# Tuning a nanobody against a bacterial Rieske domain

The target is a bacterial Rieske domain-containing protein, from a family known for using an iron-sulfur cluster to transfer electrons.

Target sequence: MAVFLKVAEIQSVLRGQGKKFNVGGKHIALFNIEGTYYAIDDTCTHKGGPLSEGKIEGSNVTCPWHGSIFDVRTGEVVRPPAPIGVSRYNVRVVGDDIEIEI

Starting nanobody: QVQLVESGGGMVQPGGSLRLSCAASGFTFSSYLMSWVRRAPGKGPEWVSPIDRSGDATSYADSVEGRFTISRDNAKNTLYLQMNSLKPEDTALYYCARGGTTGPGGLKAYWGQGTQVTVSS

Predicted structure:
């Protein structure tokens, strides 16, 4: 059974930004890529660096600790040292609310 | 269907070298980060080395840094691991892994059957 939970309003995550939320006990990074929202685990699979704080270029985020790169649309790792990707979560916008499915 | 077939394992003495290969089929090999993973007796899996899709960026576990070299040949759909200065602690079943996601809602990581490396005097 899918459960969508409100995490933010659309004005709180600006274009080109990432932000961390605690959703259902999970640390999730939410990114606004040119008006589209994507959600992945916040914890880098290398050493646990916070992906929400990483530099965003296109649809990629660079972990600030050791430079692993992830595609925020899929959670796939693009560049080492992270050896594997992170989980991806469905996002929807209802009115002004951003919701993430857990 | 995704297939990953590891080869090149065997028995060697400490200080020896081996070169592992992984033949990939059933997907666009050059589009994926690939990794070597090993499982030593009585231990869980240990990530040994990932390599990005182009082959330009690599990383290594501390235990193998300076001794192992990962490489890939995208024209041949093959992943390699050159293992030098082998130690008994390197004894393990070595797997070729295609990068994916580990959680719900993501792509499943794929592993081959593995190739056994045994380092003993």
């Amino acid at each position: 059974m899918a459960v969508f939970l409100k995490v933010a309003e659309i004005q709180s995550v600006l274009r080109g930004q990432g932000k961390k939320f605690n959703v259902g006990g999970k640390h999730i990074a939410l990114f606004n890529i040119e008006g589209t929202y994507y959600a992945i685990d916040d914890t880098c699979t290398h050493k646990g660096g916070p992906l929400s704080e990483g530099k965003i270029e296109g649809s990629n985020v660079t972990c600030p600790w050791h430079g692993s790169i992830f595609d925020v649309r899929t959670g796939e790792v693009v560049r080492p040292p992270a050896p594997i990707g992170v989980s991806r979560y469905n996002v929807r916008v209802v009115g002004d609310d951003i919701e993430i499915e857990i | 269907q995704v297939q990953l077939v590891e080869s090149g394992g065997g028995m060697v003495q400490p200080g020896g070298s081996l070169r592992l290969s992984c033949a990939a089929s059933g997907f666009t090999f050059s589009s994926y980060l690939m990794s070597w993973v090993r499982r030593a007796p009585g231990k869980g899996p240990e990530w040994v080395s990932p390599i990005d899709r182009s082959g330009d960026a690599t990383s290594y576990a501390d235990s193998v840094e300076g001794r192992f070299t990962i490489s890939r040949d995208n024209a041949k759909n093959t992943l390699y691991l050159q293992m030098n200065s082998l130690k008994p602690e390197d004894t393990a079943l070595y797997y070729c892994a295609r990068g994916g996601t580990t959680g719900p809602g993501g792509l499943k990581a794929y592993w081959g059957q593995g190739t056994q490396v045994t380092v003993s005097s």

The site is mostly loop, centered on target residues Thr74 to Ser87. This stretch offers three prolines (Pro80, Pro81 and Pro83), several aliphatic side chains, and the charges of Glu76 and Arg79. Numbering is sequential along each chain and follows no antibody scheme.

In the starting model, the nanobody's Leu33 in CDR1, Trp47 in the framework, and Pro50, Asp52, Ala57 and Ser59 in CDR2 gather around those prolines. Its Ser35 hydrogen-bonds to the target backbone, as do Gly100 and Gly103 in CDR3.

All structures and outcomes here are computed predictions, and none comes from an experiment. Each variant is compared with the reference, the best design so far, which is initially the starting nanobody.

## L33V/D52R

What happens with a shorter side chain in CDR1 and a reversed charge in CDR2?

Result: The predicted effect is negative. In the reference, Leu33 rests against the target's Val77, Arg79 and Pro80, and Asp52 also meets Pro80. The variant cannot be placed reliably. Valine may fall short of the patch, or arginine may be repelled by target Arg79, but the two effects cannot be separated.

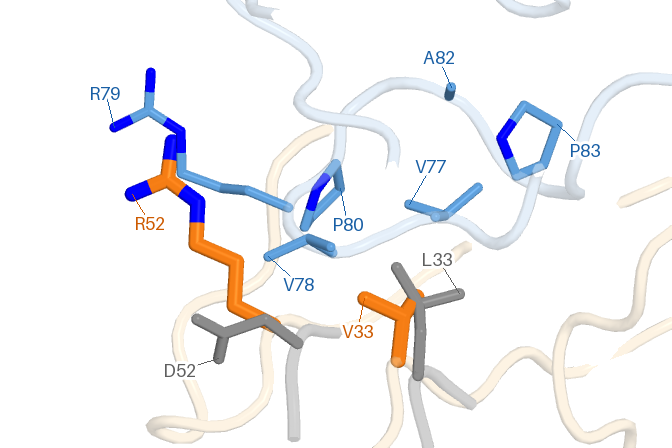
L33V/D52R near target Val77, Arg79 and Pro80, with old side chains in gray, new ones in orange and target residues in blue. In every panel, a dashed line is a polar contact in that particular model; the text counts only contacts that most of the models share.

## P50V

Can valine stand in for the proline in CDR2?

Result: The variant is less likely to bind, by the model. The nanobody's Pro50 sits against target Pro80 and Pro83, while valine leaves the binding arrangement uncertain. Both residues are small and nonpolar, which suggests that the ring's shape or its restraint on the backbone matters.

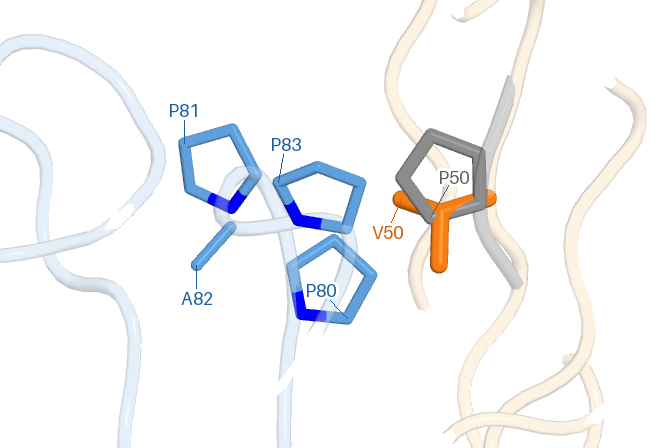
P50V laid onto the reference pose, beside target Pro80 through Pro83.

## P50V/A57Y

How does the same valine fare with a tyrosine further along CDR2?

Result: This is a predicted loss. Ala57 touches the target's Arg79 and Pro80 in the reference. A ring could cover more of them, but no dependable pose emerges to show it. Since P50V is unfavorable alone, the tyrosine need not be at fault.

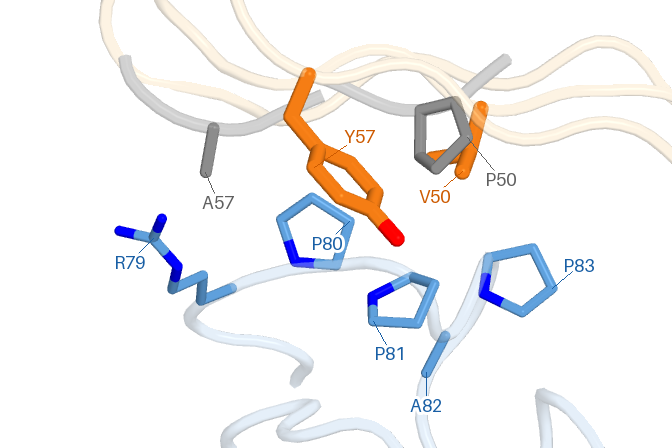
P50V/A57Y with target Arg79, Pro80 and Pro83.

## P50L/A57D

What about leucine and aspartate at these two positions?

Result: The pair is computed to be unfavorable. The reference's contacts with target Arg79, Pro80 and Pro83 give way to an uncertain fit. Aspartate might complement the arginine's charge, whereas leucine may crowd the prolines, though neither effect is isolated here.

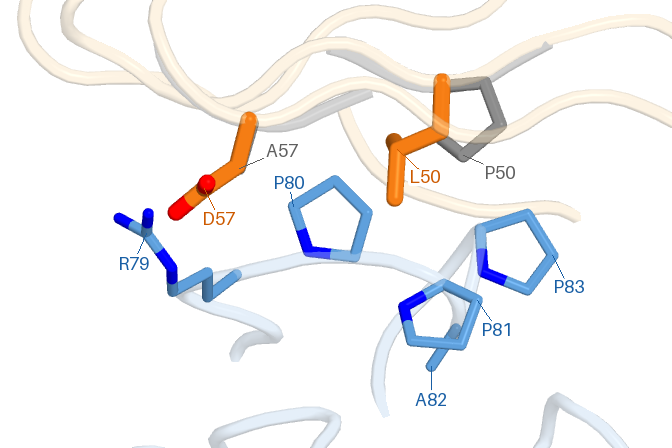
P50L/A57D overlaid on the reference pose, near target Arg79 through Pro83.

## P50V/T102P

What if CDR2 gives up a proline and CDR3 receives one?

Result: The combination is expected to hurt. The nanobody's Thr102 only grazes target Gly85 and Ser87, and the variant's contacts cannot be trusted. Proline would restrict CDR3 and remove a backbone hydrogen-bond donor, but P50V could explain the outcome by itself.

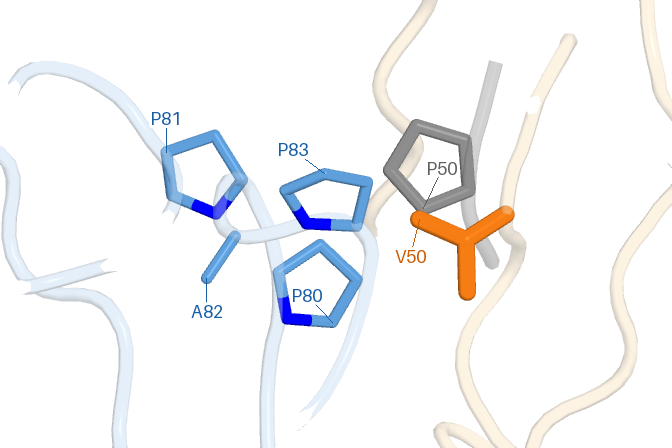
The P50V substitution beside target Pro80, Pro81 and Pro83.

## P50V/A57H

How does valine at nanobody position 50 combine with histidine at 57?

Result: The model predicts a loss. Histidine offers more surface than alanine for the target's Arg79 and Pro80, but the complex is too uncertain to assign contacts. Removing the ring that meets target Pro80 and Pro83 remains a plausible cause.

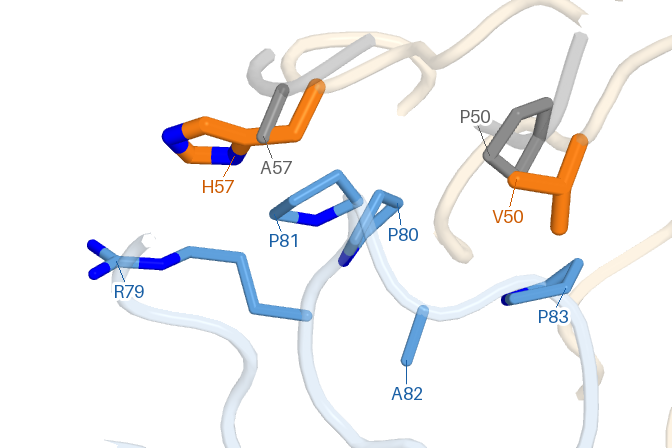
P50V/A57H with target Arg79 through Pro83.

## L33F

Does an aromatic ring suit this CDR1 position?

Result: The substitution is computed to be unfavorable. Leucine fits against target Val77, Arg79 and Pro80, whereas phenylalanine yields no convincing placement. Hydrophobicity alone seems insufficient, perhaps because a broad, flat ring cannot follow the surface as a branched chain does.

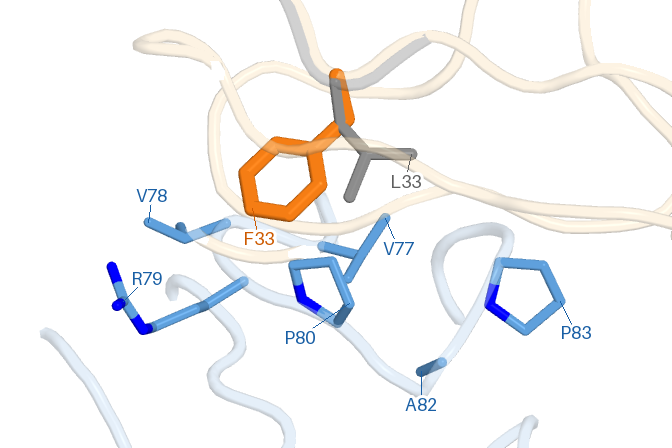
L33F laid onto the reference pose, near target Val77, Arg79 and Pro80.

## G103I

What does a bulky side chain do in place of a CDR3 glycine?

Result: The predicted effect is neutral, and the reference stays. Gly103 makes a backbone hydrogen bond to target Ser87, which isoleucine merely brushes. Elsewhere, the nanobody's Pro50 picks up contact with target Ala82, so the changes may offset each other.

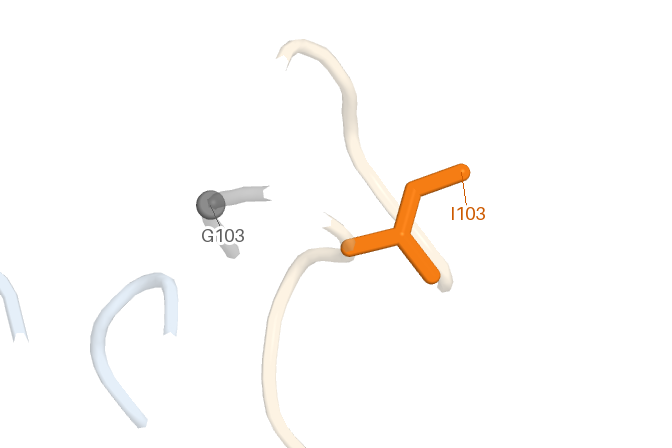
G103I, with the old binder laid onto the new pose and no target residue close enough to draw.

## P50V/A57L

How do two branched, nonpolar substitutions in CDR2 fare?

Result: By the model, binding becomes less likely. Leucine could extend alanine's contact with target Arg79 and Pro80, but neither new side chain can be located with confidence. Every variant containing P50V has lost ground whatever its partner, which points to the missing proline.

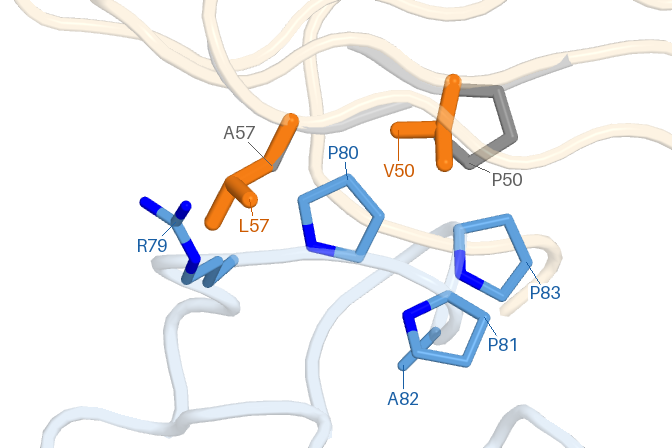
P50V/A57L overlaid on the reference pose, with target Arg79, Pro80 and Pro83.

## R53W/T101L

What follows from making both CDR2 and CDR3 more hydrophobic?

Result: The predicted effect is negative. The nanobody's Arg53 scarcely reaches target Val78, while its Thr101 lies against target Gly75, Glu76 and Val86. No reliable pose remains afterward. Leucine may suit that partly polar patch poorly, though the tryptophan could equally be responsible.

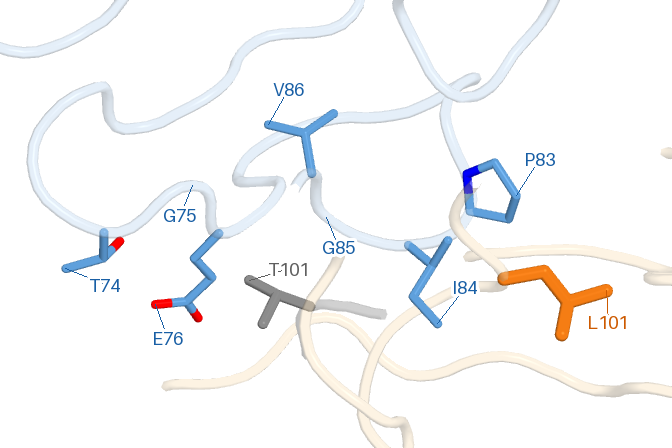
T101L laid onto the reference pose, near target Gly75, Glu76 and Val86.

## L33Y/T102N

How does tyrosine in CDR1 work alongside asparagine in CDR3?

Result: Together they give a predicted loss. Leu33 meets the target's Val77, Arg79 and Pro80, and Thr102 lightly touches its Gly85 and Ser87, but the replacements have no well-defined contacts. The outcome fits a preference for leucine at nanobody position 33, although only L33F tests that alone.

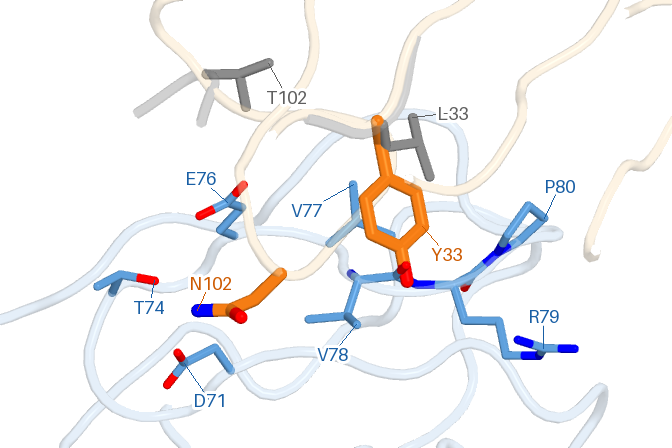
L33Y/T102N overlaid on the reference pose, with target Glu76 through Pro80.

## S31D/T58N

Do polar swaps at the edge of the interface, in CDR1 and CDR2, matter?

Result: Predicted binding is about unchanged, so neither is kept. Ser31 skims target Glu76, and aspartate there has no lasting contact. Position 58 stays at the fringe of target Pro80. Meanwhile, the nanobody's Ser59 gains a hydrogen bond to the backbone of target Pro81, and its Leu33 loses contact with target Arg79.

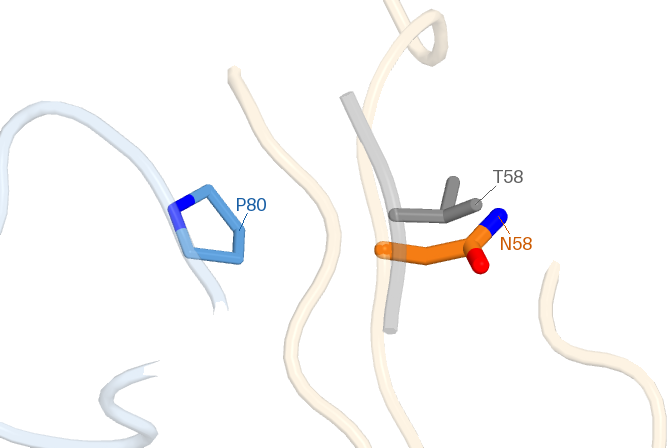
The T58N substitution beside target Pro80.

## A57H

What does histidine at this CDR2 position do on its own?

Result: It gives a predicted gain and becomes the reference. Histidine meets the same target residues as alanine, Arg79 and Pro80, while the nanobody's Leu33 loses its contact with Arg79. The larger ring may cover the arginine more fully, though the contact partners alone do not explain the gain. In P50V/A57H, the valine apparently masks a useful substitution.

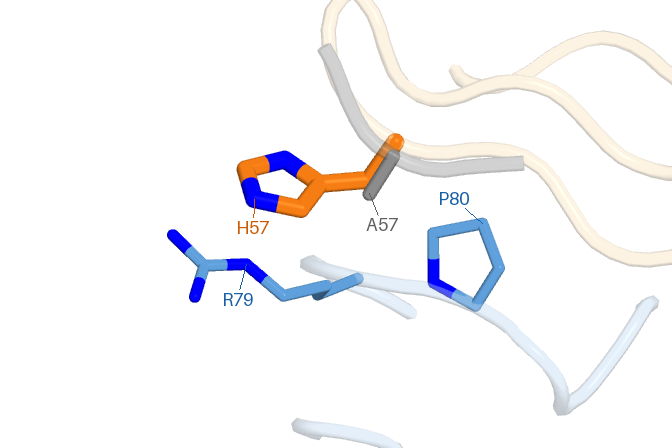
A57H with target Arg79 and Pro80.

## G100N/P104Y

How does CDR3 respond to replacing a glycine and a proline?

Result: These substitutions are expected to hurt. Gly100 forms a backbone-to-backbone hydrogen bond with target Gly85, which asparagine trades for contact with target Glu76. Pro104 grazes target Arg88, and tyrosine finds no steady partner. The nanobody's His57 does gain a hydrogen bond to target Arg79. The lost backbone pairing may outweigh it, but either substitution could also reshape the loop.

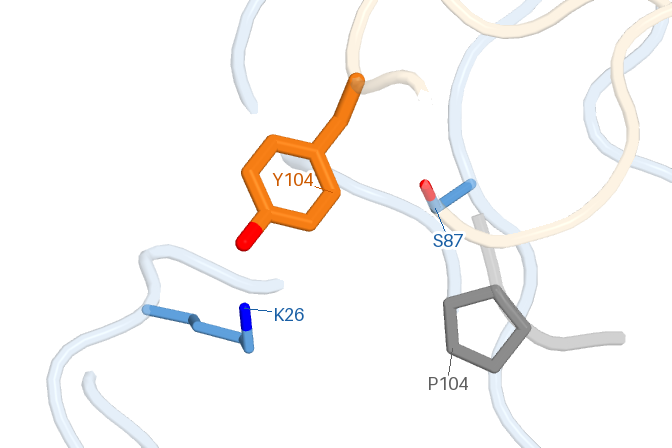
P104Y near target Lys26 and Ser87, with the old binder laid onto the new pose.

## H57Y/L107T

What comes of a larger ring in CDR2 and a small polar residue in CDR3?

Result: The predicted effect is positive, and both pass into the reference. Tyrosine keeps histidine's contacts with target Arg79 and Pro80. Leu107 simply leans on target Glu76, whereas threonine also hydrogen-bonds to it, and the nanobody's Thr102 now reaches target Ile84. A hydroxyl is a natural partner for a carboxylate, although the credit cannot be divided between the substitutions.

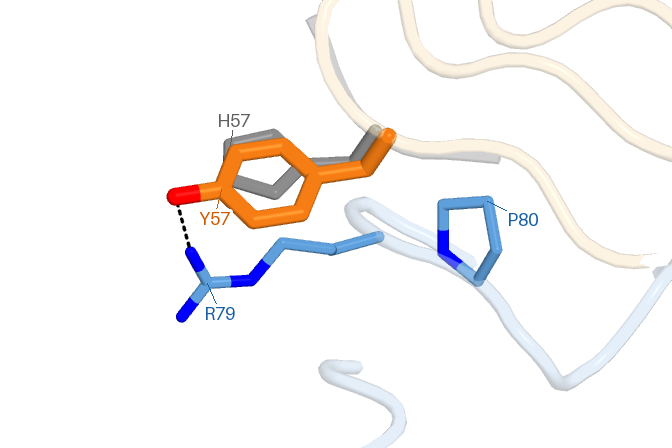
The H57Y substitution with target Arg79 and Pro80.

## S35V/G99S

What if CDR1 loses a hydroxyl and CDR3 acquires one?

Result: The variant is more likely to bind, by the model, and becomes the reference. The hydrogen bond to the backbone of target Pro83 passes from Ser35 to Ser99, where glycine has no steady contact, and Val35 settles against that proline.

The nanobody's Thr102 also gains hydrogen bonds to the backbone and side chain of target Ser87. In exchange, Tyr57 leaves target Pro80, Thr101 leaves target Val86, and Gly105 loses a backbone hydrogen bond to target Arg88. The substitutions may cooperate, one preserving a polar bond while the other adds nonpolar surface, but neither is tested alone.

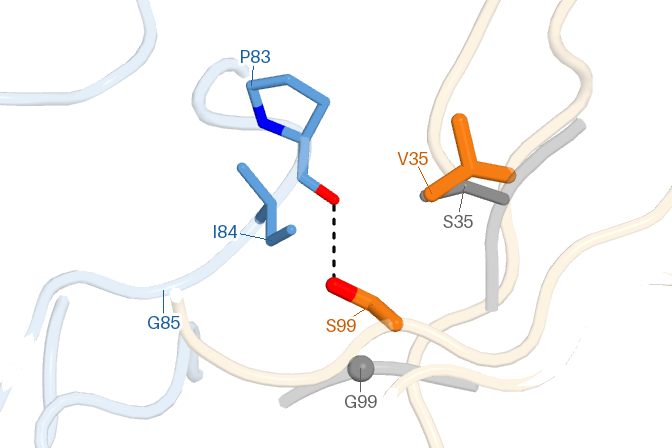
S35V/G99S near target Pro83, Ile84 and Gly85.

## P50L

How does leucine alone fare at position 50 of the current nanobody?

Result: It brings a large predicted loss. In this reference, Pro50 nestles against target Pro80, Pro81 and Pro83, and with leucine the model finds no credible pose. As with valine, the likely explanation is that an open chain cannot reproduce proline's compact fit or backbone geometry.

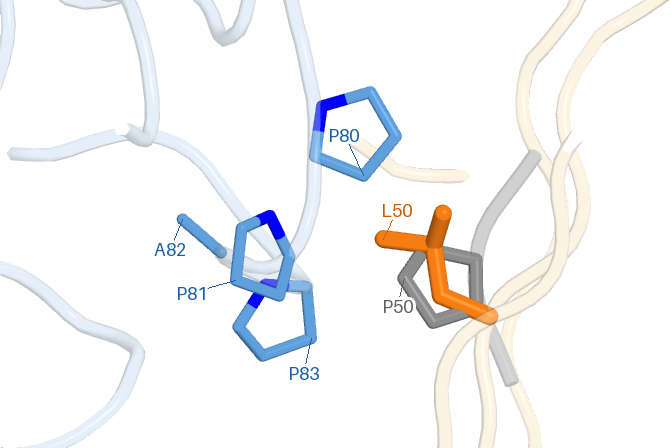
P50L beside target Pro80 through Pro83.

## I51V/Y57H

What happens when CDR2 has an isoleucine trimmed and its histidine restored?

Result: The pair is computed to be favorable and is carried forward. Nanobody position 51 only brushes target Pro80 with either residue, and histidine lies against target Arg79 as tyrosine does. These contacts do not explain the gain. Both exchanges between histidine and tyrosine come with a second substitution, so neither ring is shown to be superior.

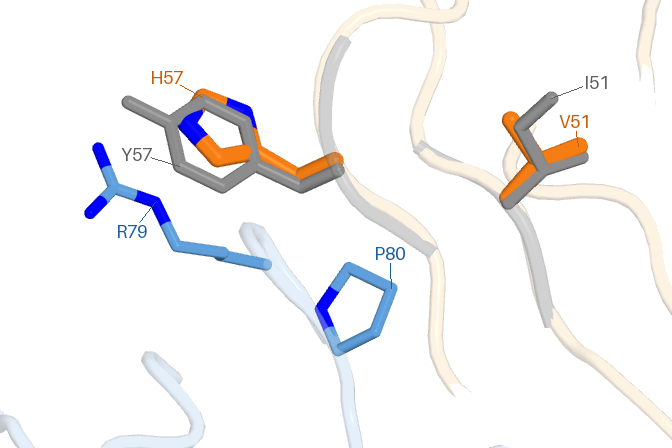
I51V/Y57H with target Arg79 and Pro80.

## T102S/T107P

Can serine and proline replace two CDR3 threonines?

Result: The model sees little difference, and the reference stands. Ser102 keeps the contact with target Ile84 and the backbone pairing with target Gly85, adding a bond to that glycine while losing those to target Ser87. Pro107 touches target Glu76 but cannot donate a hydrogen bond. Compensation may come from the nanobody's Thr101 regaining target Val86 and its Pro104 pairing backbones with target Arg88.

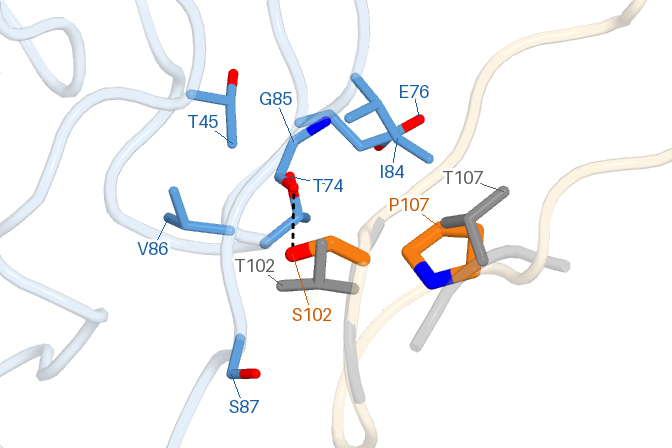
T102S/T107P near target Glu76, Ile84, Gly85 and Ser87.

## The final design: S35V/I51V/A57H/G99S/L107T

The best design is the reference reached with I51V/Y57H. It shows a large predicted gain over the start, and its modelled interface is moderately confident. Beyond the central loop, that interface includes a salt bridge from framework Asp62 to target Lys47.

Final sequence: QVQLVESGGGMVQPGGSLRLSCAASGFTFSSYLMVWVRRAPGKGPEWVSPVDRSGDHTSYADSVEGRFTISRDNAKNTLYLQMNSLKPEDTALYYCARSGTTGPGGTKAYWGQGTQVTVSS

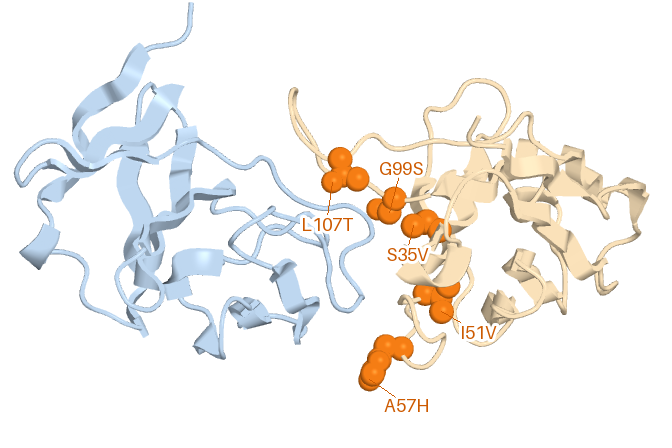
The final complex, with the target in pale blue, the nanobody in pale orange and side chains that differ from the start as orange spheres.

## What this target wants from a binder

The predictions favor a closely shaped, nonpolar surface against the target's prolines. The nanobody's Pro50 is the clearest requirement, supported by Leu33 against target Val77 and Pro80. Its Trp47 and Ser59 also line this surface, though neither is varied. At position 57, histidine is preferred to alanine beside target Arg79, and tyrosine appears compatible too.

In CDR3, the predictions favor small residues that hydrogen-bond to the target loop: Ser99 to the backbone of target Pro83, Gly100 to target Gly85, Thr102 to target Gly85 and Ser87, and Thr107 to target Glu76. Ser99 is best kept together with Val35, since they are assessed only as a pair. There seems to be some latitude at nanobody positions 102, 103 and 107, and at 31 and 58 on the rim.

The model most clearly disfavors valine or leucine at nanobody position 50 and phenylalanine at 33. Paired substitutions add weaker warnings against valine or tyrosine at 33, arginine at 52, tryptophan at 53, and larger side chains at 100, 101 and 104.